Substitutions in a minibinder against dihydroneopterin aldolase

The target was dihydroneopterin aldolase, with the sequence: MKPFDEPFAAIDGPRLRGRGWSVFVDELKVPARVGIHAHEHEAPQPIVIDARLEYRCEPSEQGEWIDYDGYCARIASYLAHKPHTRLLETLVADIAALSFREWPALESLTLSVHKPKIRPGTKRVGVSLDWTRGDYLRWTGAAGQI

The starting minibinder was: SLRIEFPSNPSPEEVERLVARADERLRRFFRENGLSEESLREVLRLAESLARGGPRSSLEVESDN

Predicted structure:
Amino acid sequence: MKPFDEPFAAIDGPRLRGRGWSVFVDELKVPARVGIHAHEHEAPQPIVIDARLEYRCEPSEQGEWIDYDGYCARIASYLAHKPHTRLLETLVADIAALSFREWPALESLTLSVHKPKIRPGTKRVGVSLDWTRGDYLRWTGAAGQI
Amino acid sequence: SLRIEFPSNPSPEEVERLVARADERLRRFFRENGLSEESLREVLRLAESLARGGPRSSLEVESDN
Repeated sequence: MKPFDEPFAAIDGPRLRGRGWSVFVDELKVPARVGIHAHEHEAPQPIVIDARLEYRCEPSEQGEWIDYDGYCARIASYLAHKPHTRLLETLVADIAALSFREWPALESLTLSVHKPKIRPGTKRVGVSLDWTRGDYLRWTGAAGQI
Repeated sequence: SLRIEFPSNPSPEEVERLVARADERLRRFFRENGLSEESLREVLRLAESLARGGPRSSLEVESDN
């Protein structure tokens, strides 16, 4: 019986053994073309991205490290060229998929996107996804099964 | 603010319970904070979409208060 409180003990899939690294992205503010309302199709709106990237890299494999500045720049560039996305959860899944696709060492991702609401009373709405690489692979398998 | 968490890979029965609970919590939060019906409809759609998703997720709504 493995201890319930040990790190990674609750993970039912493949376990990472002692070589995990994390990168944190806090309040990355970028424009994005997103939303279902007519006025949202007129121009990009600011969104706020928070992310925790967990990856595996041997110390001598510097080229597989996830670079904070590179990750943020890639997300901003991706969003700048992305066609309008109607649903916020679709946008979040698309960013998660990009992350796993472009950084093979990425093992898990917690990704949050908040969209500010301009209407009185509502400050913002946010979606968070927790994906493992297994989740990403299932997502690509479902999307590619046509 | 209100935060609602959705577990990974819920059964169809669990999805129904998650949607019903989220609906109740969101309507109460919007009513208590005087938030618009249009915003409520958008967030309710989002909650149902997340409840039916595979991976673990969450929704957050923050009022100006």

All structures here were computed, and every verdict on binding is a prediction from a modelled interface, not a measurement.

The first mutant, E60F in the binder's second strand, ranked about level with the starting design, which remained the reference. The glutamate had hydrogen-bonded to target H114. Phenylalanine instead lay against target H114, G126 and V127, keeping the backbone hydrogen bond to G126. The new nonpolar contact may have just offset the lost polar one.

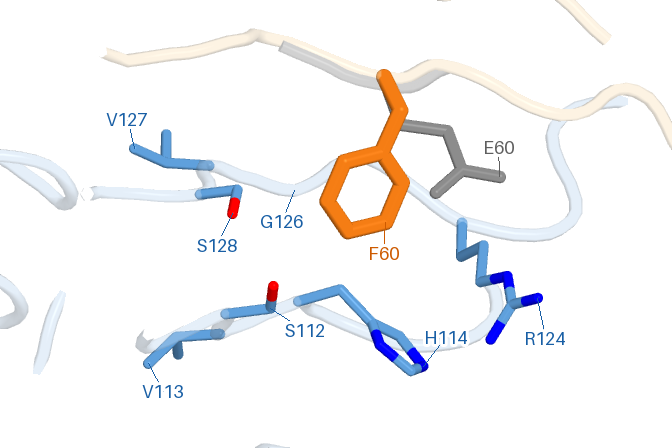
E60F near target H114, G126 and V127, with the old side chain gray, the new one orange and target residues blue. Here and below, any dashes link polar atoms that lie close in one sampled model; the text follows the consensus of the predictions, so the two can differ.

With P55Q in a loop and L59V in the second strand, the modelled interface improved, and this mutant became the reference. Proline had rested against target W131 and D135. Glutamine touched L129 and W131 and hydrogen-bonded to W131, which a proline side chain cannot do. Binder position 59 only grazed the target before and after, so glutamine seemed the likelier cause, though it was not tested alone.

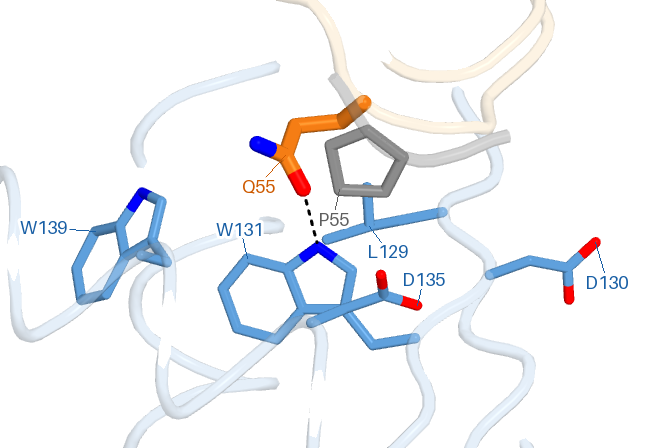
P55Q with target L129, W131 and D135.

R45W in the second helix, paired with S57L in the second strand, was predicted to weaken binding greatly and was dropped. Tryptophan reached target I36 and L87 but gave up the arginine's salt bridge to E89. Leucine kept the serine's contact with target L129 and also met E89, while binder Q55 lost its hydrogen bond to W131. Surrounding a carboxylate with nonpolar groups in place of a positive partner may have been costly.

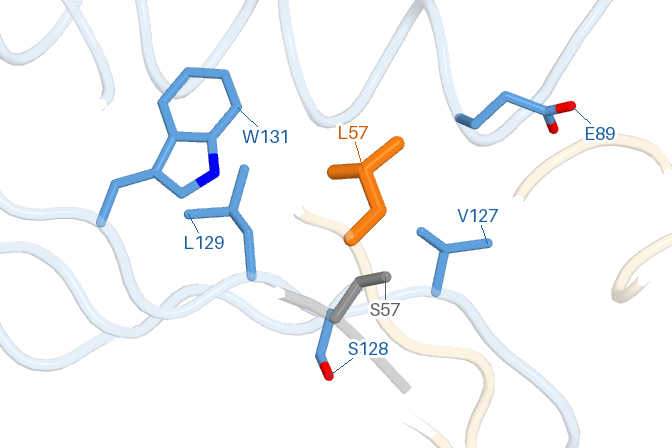
S57L with target E89, L129 and W131.

The combination of R45K and E62L ranked far worse and was not kept. Binder R45 had paired with target E89, and E62, in the second strand, had formed salt bridges and backbone hydrogen bonds with target K123 and R124. Leucine cannot form salt bridges, but the mutant could not be placed reliably on the target, so its contacts were unknown.

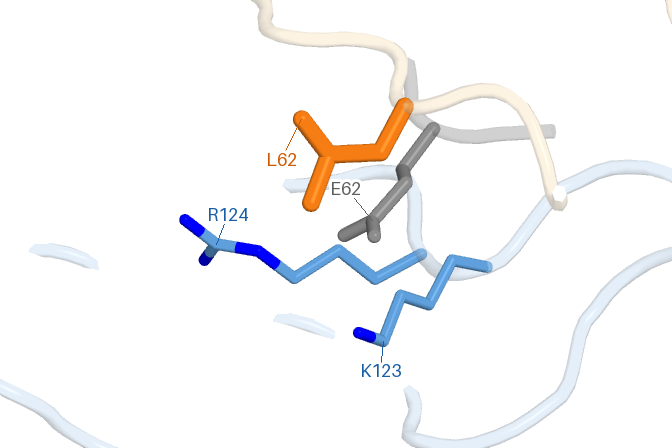
E62L with target K123 and R124.

Two loop substitutions, L35Y and D64A, made the modelled interaction weaker and were discarded. Tyrosine extended the leucine's contact with target G121 to T122. Alanine kept the backbone hydrogen bond to G121 but lacked the one made by the aspartate side chain, and binder E38 lost its salt bridge to target R119. These polar losses may have outweighed the added contact.

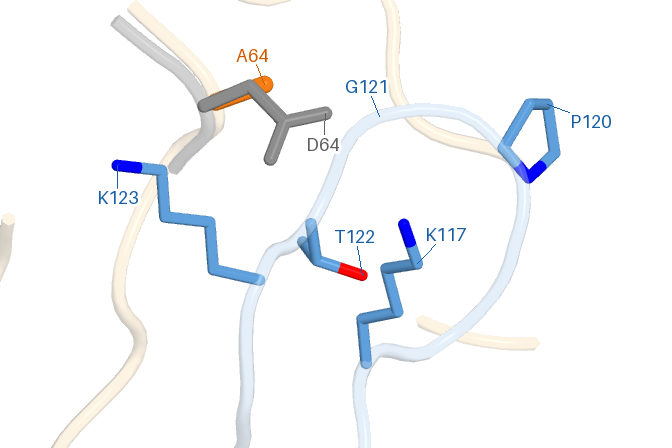
D64A with target P120, G121 and T122.

When R45K was combined with V59T, the modelled interface deteriorated sharply, and the reference stood. Again no trustworthy binding arrangement emerged. Lysine retains the charge but may not match arginine's reach toward target E89. Threonine, replacing a valine that only brushed target G126, could instead have unsettled the binder's own fold. The two effects could not be separated.

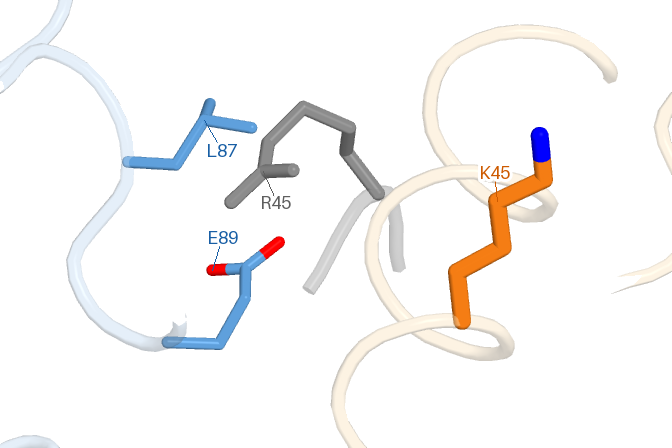
R45K, laid onto the earlier design's pose, with target L87 and E89.

S58D and E60D, both in the second strand, were together predicted to be very damaging and were rejected. The backbone hydrogen bonds to target S128 and G126 survived, and D58 even added a hydrogen bond to S128. The contacts therefore did not explain the result, although aspartate is generally a poor strand former.

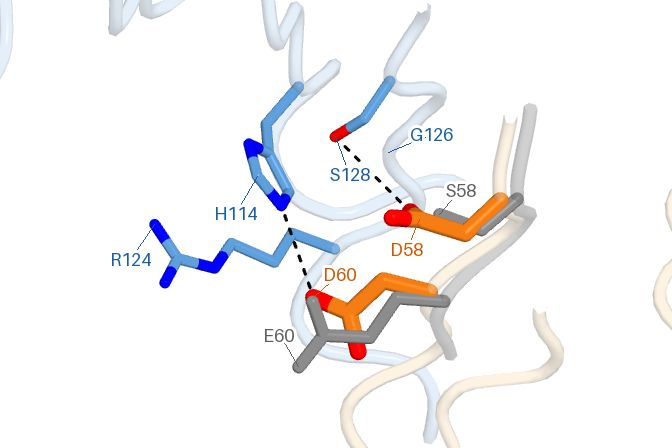
S58D and E60D with target H114, G126 and S128.

The single substitution E38R, in the second helix, ranked worse and was set aside. The glutamate had formed a salt bridge with target R119. Arginine still touched R119, but now put positive charge beside positive charge, so attraction probably gave way to repulsion.

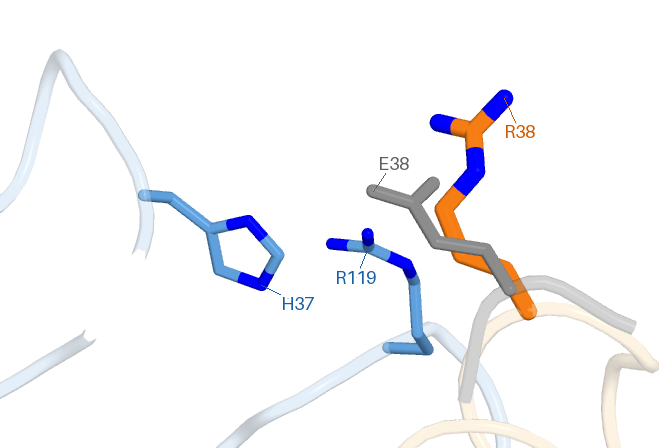
E38R with target H37 and R119.

E60F, tried again on the reference carrying Q55 and V59, was predicted to strengthen binding and was adopted. The ring covered target S112, H114, G126 and V127, the backbone bond to G126 persisted, and binder V61 gained contact with target V125. Unlike in the starting design, E60 here had no hydrogen bond to H114 to lose. That may be why the same substitution now paid off, and it shows the value of retesting on a new background.

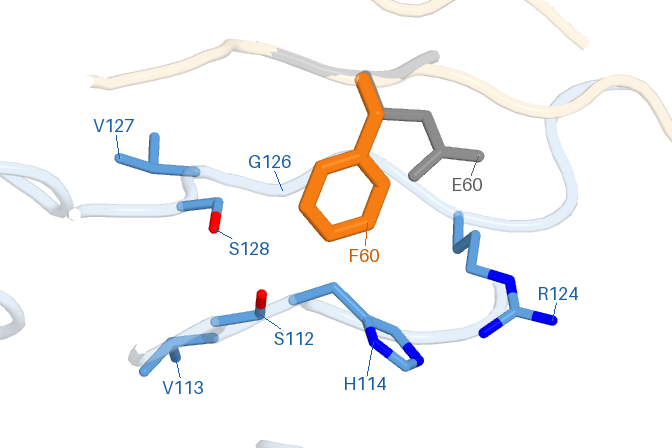
E60F with target S112, H114, G126 and V127.

The modelled interaction became much weaker with E42D and L46N in the second helix, and neither was retained. Aspartate preserved the salt bridge to target K115 and added a hydrogen bond to H37. Asparagine still touched target V127, but put a polar amide where leucine had offered a matching nonpolar surface. Binder R45 also lost target E89 and approached the like-charged R86. Both new residues favor helices less than the old ones, which may have contributed.

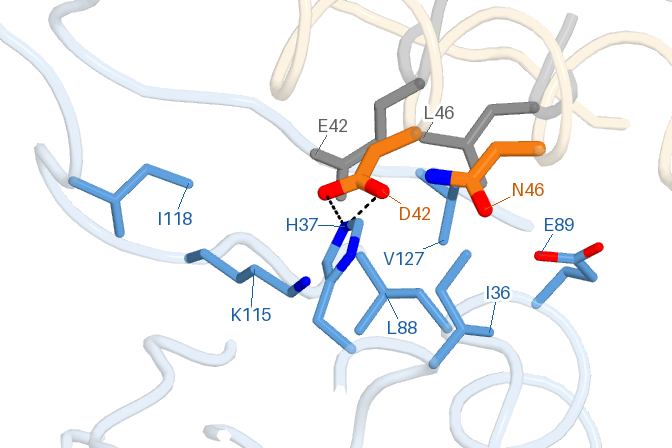
E42D and L46N with target H37, E89, K115 and V127.

F60W with E62N ranked far below the reference and went no further. Tryptophan hydrogen-bonded to target S112 and S128 but lost the phenylalanine's contact with V127. Asparagine gave up the salt bridges to target K123 and R124 and the backbone bond to K123, and binder D64 lost its backbone bond to G121. The new hydrogen bonds apparently could not compensate for this looser end of the strand.

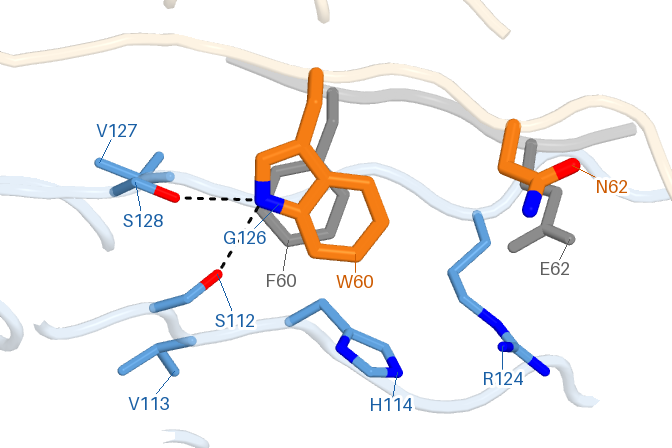
F60W and E62N with target S112, H114, R124, V127 and S128.

L46M was predicted to be tolerated, with no clear gain, so leucine stayed. Leucine had touched target V127, whereas methionine leaned toward L88 and V125. One nonpolar contact was exchanged for another, suggesting that this helix position had some latitude in shape.

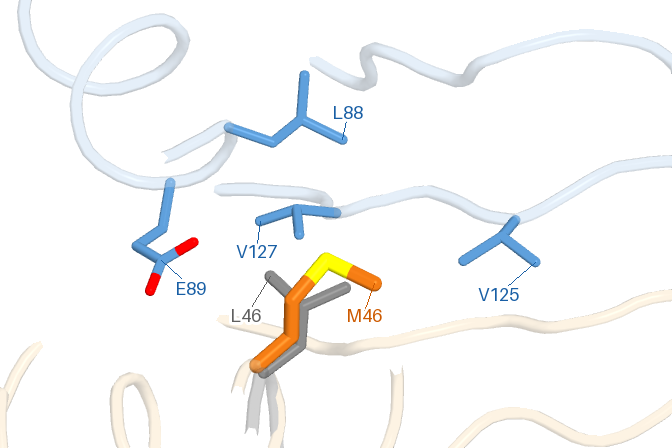
L46M with target L88, V125 and V127.

S36D, in the loop before the second helix, and S39L, within that helix, were jointly predicted to be advantageous, giving a new reference. Both serines had scarcely reached the target. Aspartate formed a salt bridge with target R119, taking over from binder E38, while leucine nestled against target I118, R119, T122 and V125. Larger side chains seemed to fill underused space with suitable chemistry, though their separate shares were unknown.

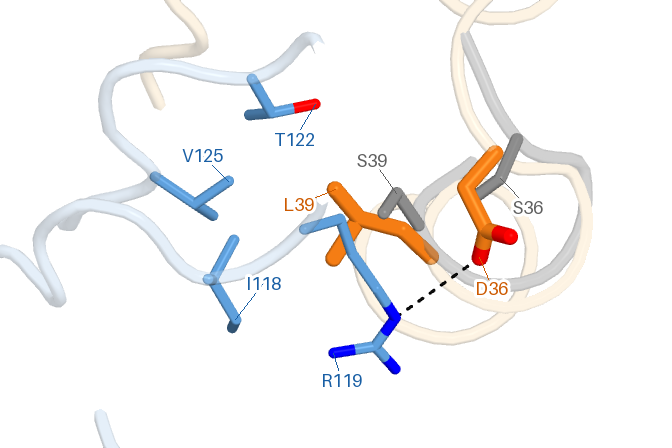
S36D and S39L with target I118, R119, T122 and V125.

E62L on its own was predicted to weaken binding severely and was not carried forward. Leucine kept contact and a backbone bond with target R124, but lost the salt bridges to K123 and R124 and the backbone bond to K123. Binder D36 also parted from target R119, and L39 from I118. In line with the earlier mutants at this position, the negative charge appeared to anchor this region.

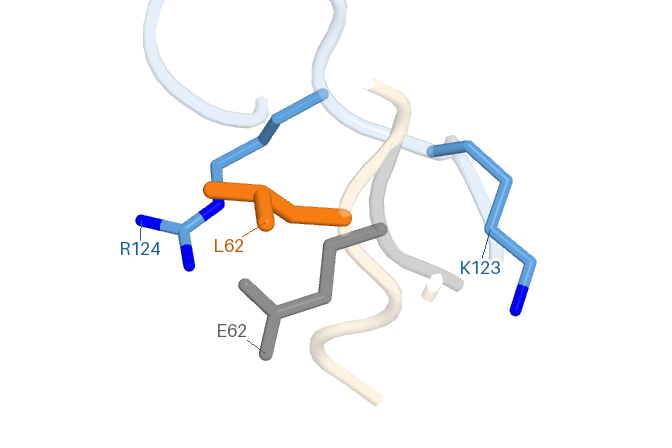
E62L beside target K123 and R124.

With F60A and D64Y, the modelled interface deteriorated, leaving the reference in place. Alanine retained the backbone bond to target G126 but none of the ring's broad contact with the target's sheet. Tyrosine spread onto target T122 and K123 but lost the aspartate's side-chain bond to the G121 backbone. Binder E42 also lost its salt bridge to target K115. Either substitution could have been responsible.

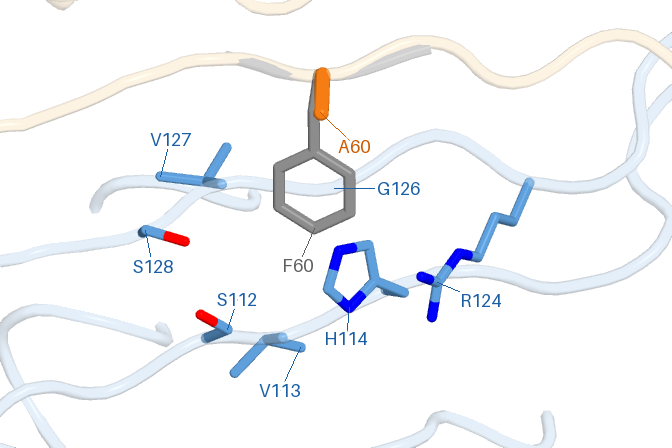
F60A with target S112, H114, R124, G126 and V127.

The mutant bearing L35Q and S57K ranked much worse and was discarded. Glutamine made no lasting target contact where leucine had touched G121. Lysine still met target L129, but binder Q55 shifted toward W139, losing its L129 contact and its hydrogen bond to W131. The same shift had accompanied S57L, hinting that larger residues at 57 crowd Q55 out.

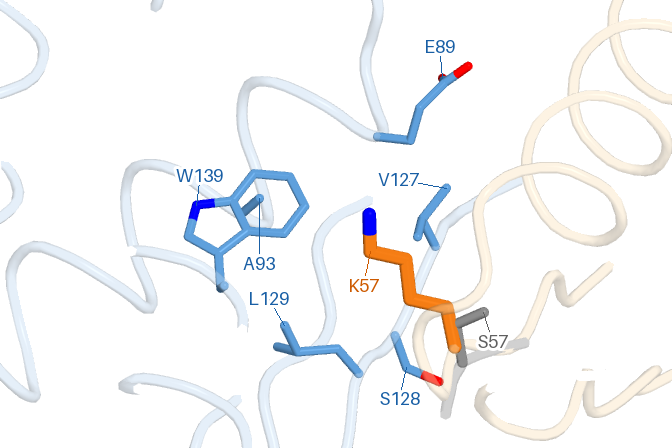
S57K with target E89, L129 and W139.

E42Y and S49K, both in the second helix, made the modelled interaction weaker and were not adopted. Tyrosine touched target I36 and L87 and hydrogen-bonded to the L88 backbone, but surrendered the glutamate's bonds to H37 and K115. Lysine lay against target L87 and E89 without forming a salt bridge, and the serine's hydrogen bond to E89 disappeared. Added bulk seemed a poor substitute for these polar pairings.

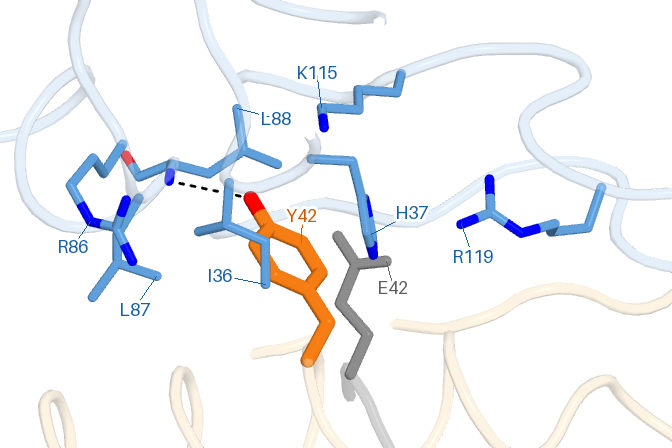
E42Y with target I36, H37, L87, L88 and K115.

L35E, combined with S63Y in the second strand, was predicted to be damaging, so the reference was unchanged. Glutamate lost the leucine's contact with target G121. Tyrosine, replacing a serine that had hardly engaged the target, touched G121 and K123 and hydrogen-bonded to the G121 backbone. However, binder D36 lost target R119 and L39 lost I118, so the new contacts may have come at the expense of better ones.

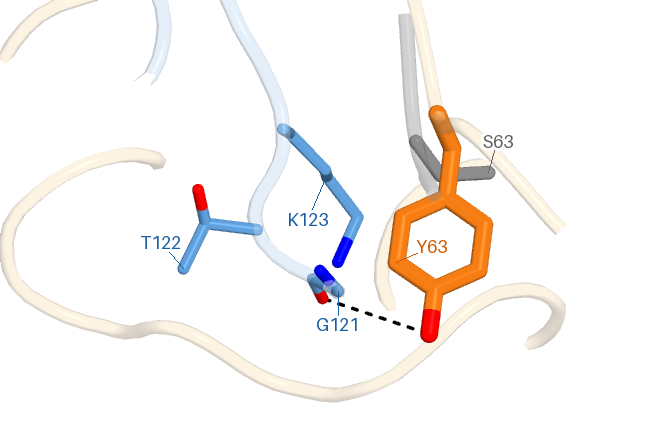
S63Y with target G121, T122 and K123.

The best design overall carried S36D, S39L, P55Q, L59V and E60F. It ranked far better than the start, and its interface was predicted with confidence. Its sequence was: SLRIEFPSNPSPEEVERLVARADERLRRFFRENGLDEELLREVLRLAESLARGGQRSSVFVESDN

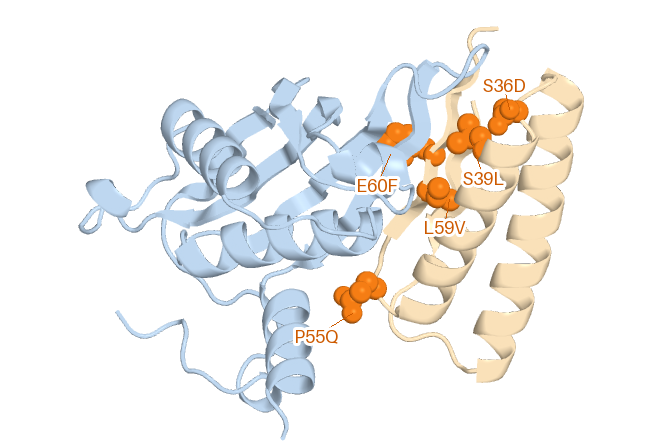
The final complex, with the target pale blue, the binder pale orange and side chains that differ from the start as orange spheres.

The predictions favor a binder that lays a strand along target G121 to D130, with backbone hydrogen bonds from binder positions 56, 58, 60, 62 and 64. On that strand, they favor phenylalanine at 60 over target H114 and G126 and, most clearly, glutamate at 62 facing K123 and R124. With less certainty, they favor a small residue at 57, flanked by glutamine at 55 for target W131, and aspartate at 64 for the G121 backbone.

Along the helix, the models favor nonpolar side chains at binder 39, 43, 46 and 50 against target I118, V125 and V127, with leucine or methionine acceptable at 46. Around them, they favor acidic partners for target R119 and K115, here D36 and E42, and binder R45 and S49 for target E89.

The predictions argue against removing the charge at 62 or placing a positive charge beside target R119. Mutants that replaced R45 or L35, put aspartates at 58 and 60, or traded polar pairings for bulk also ranked worse, though those substitutions were only tested in pairs.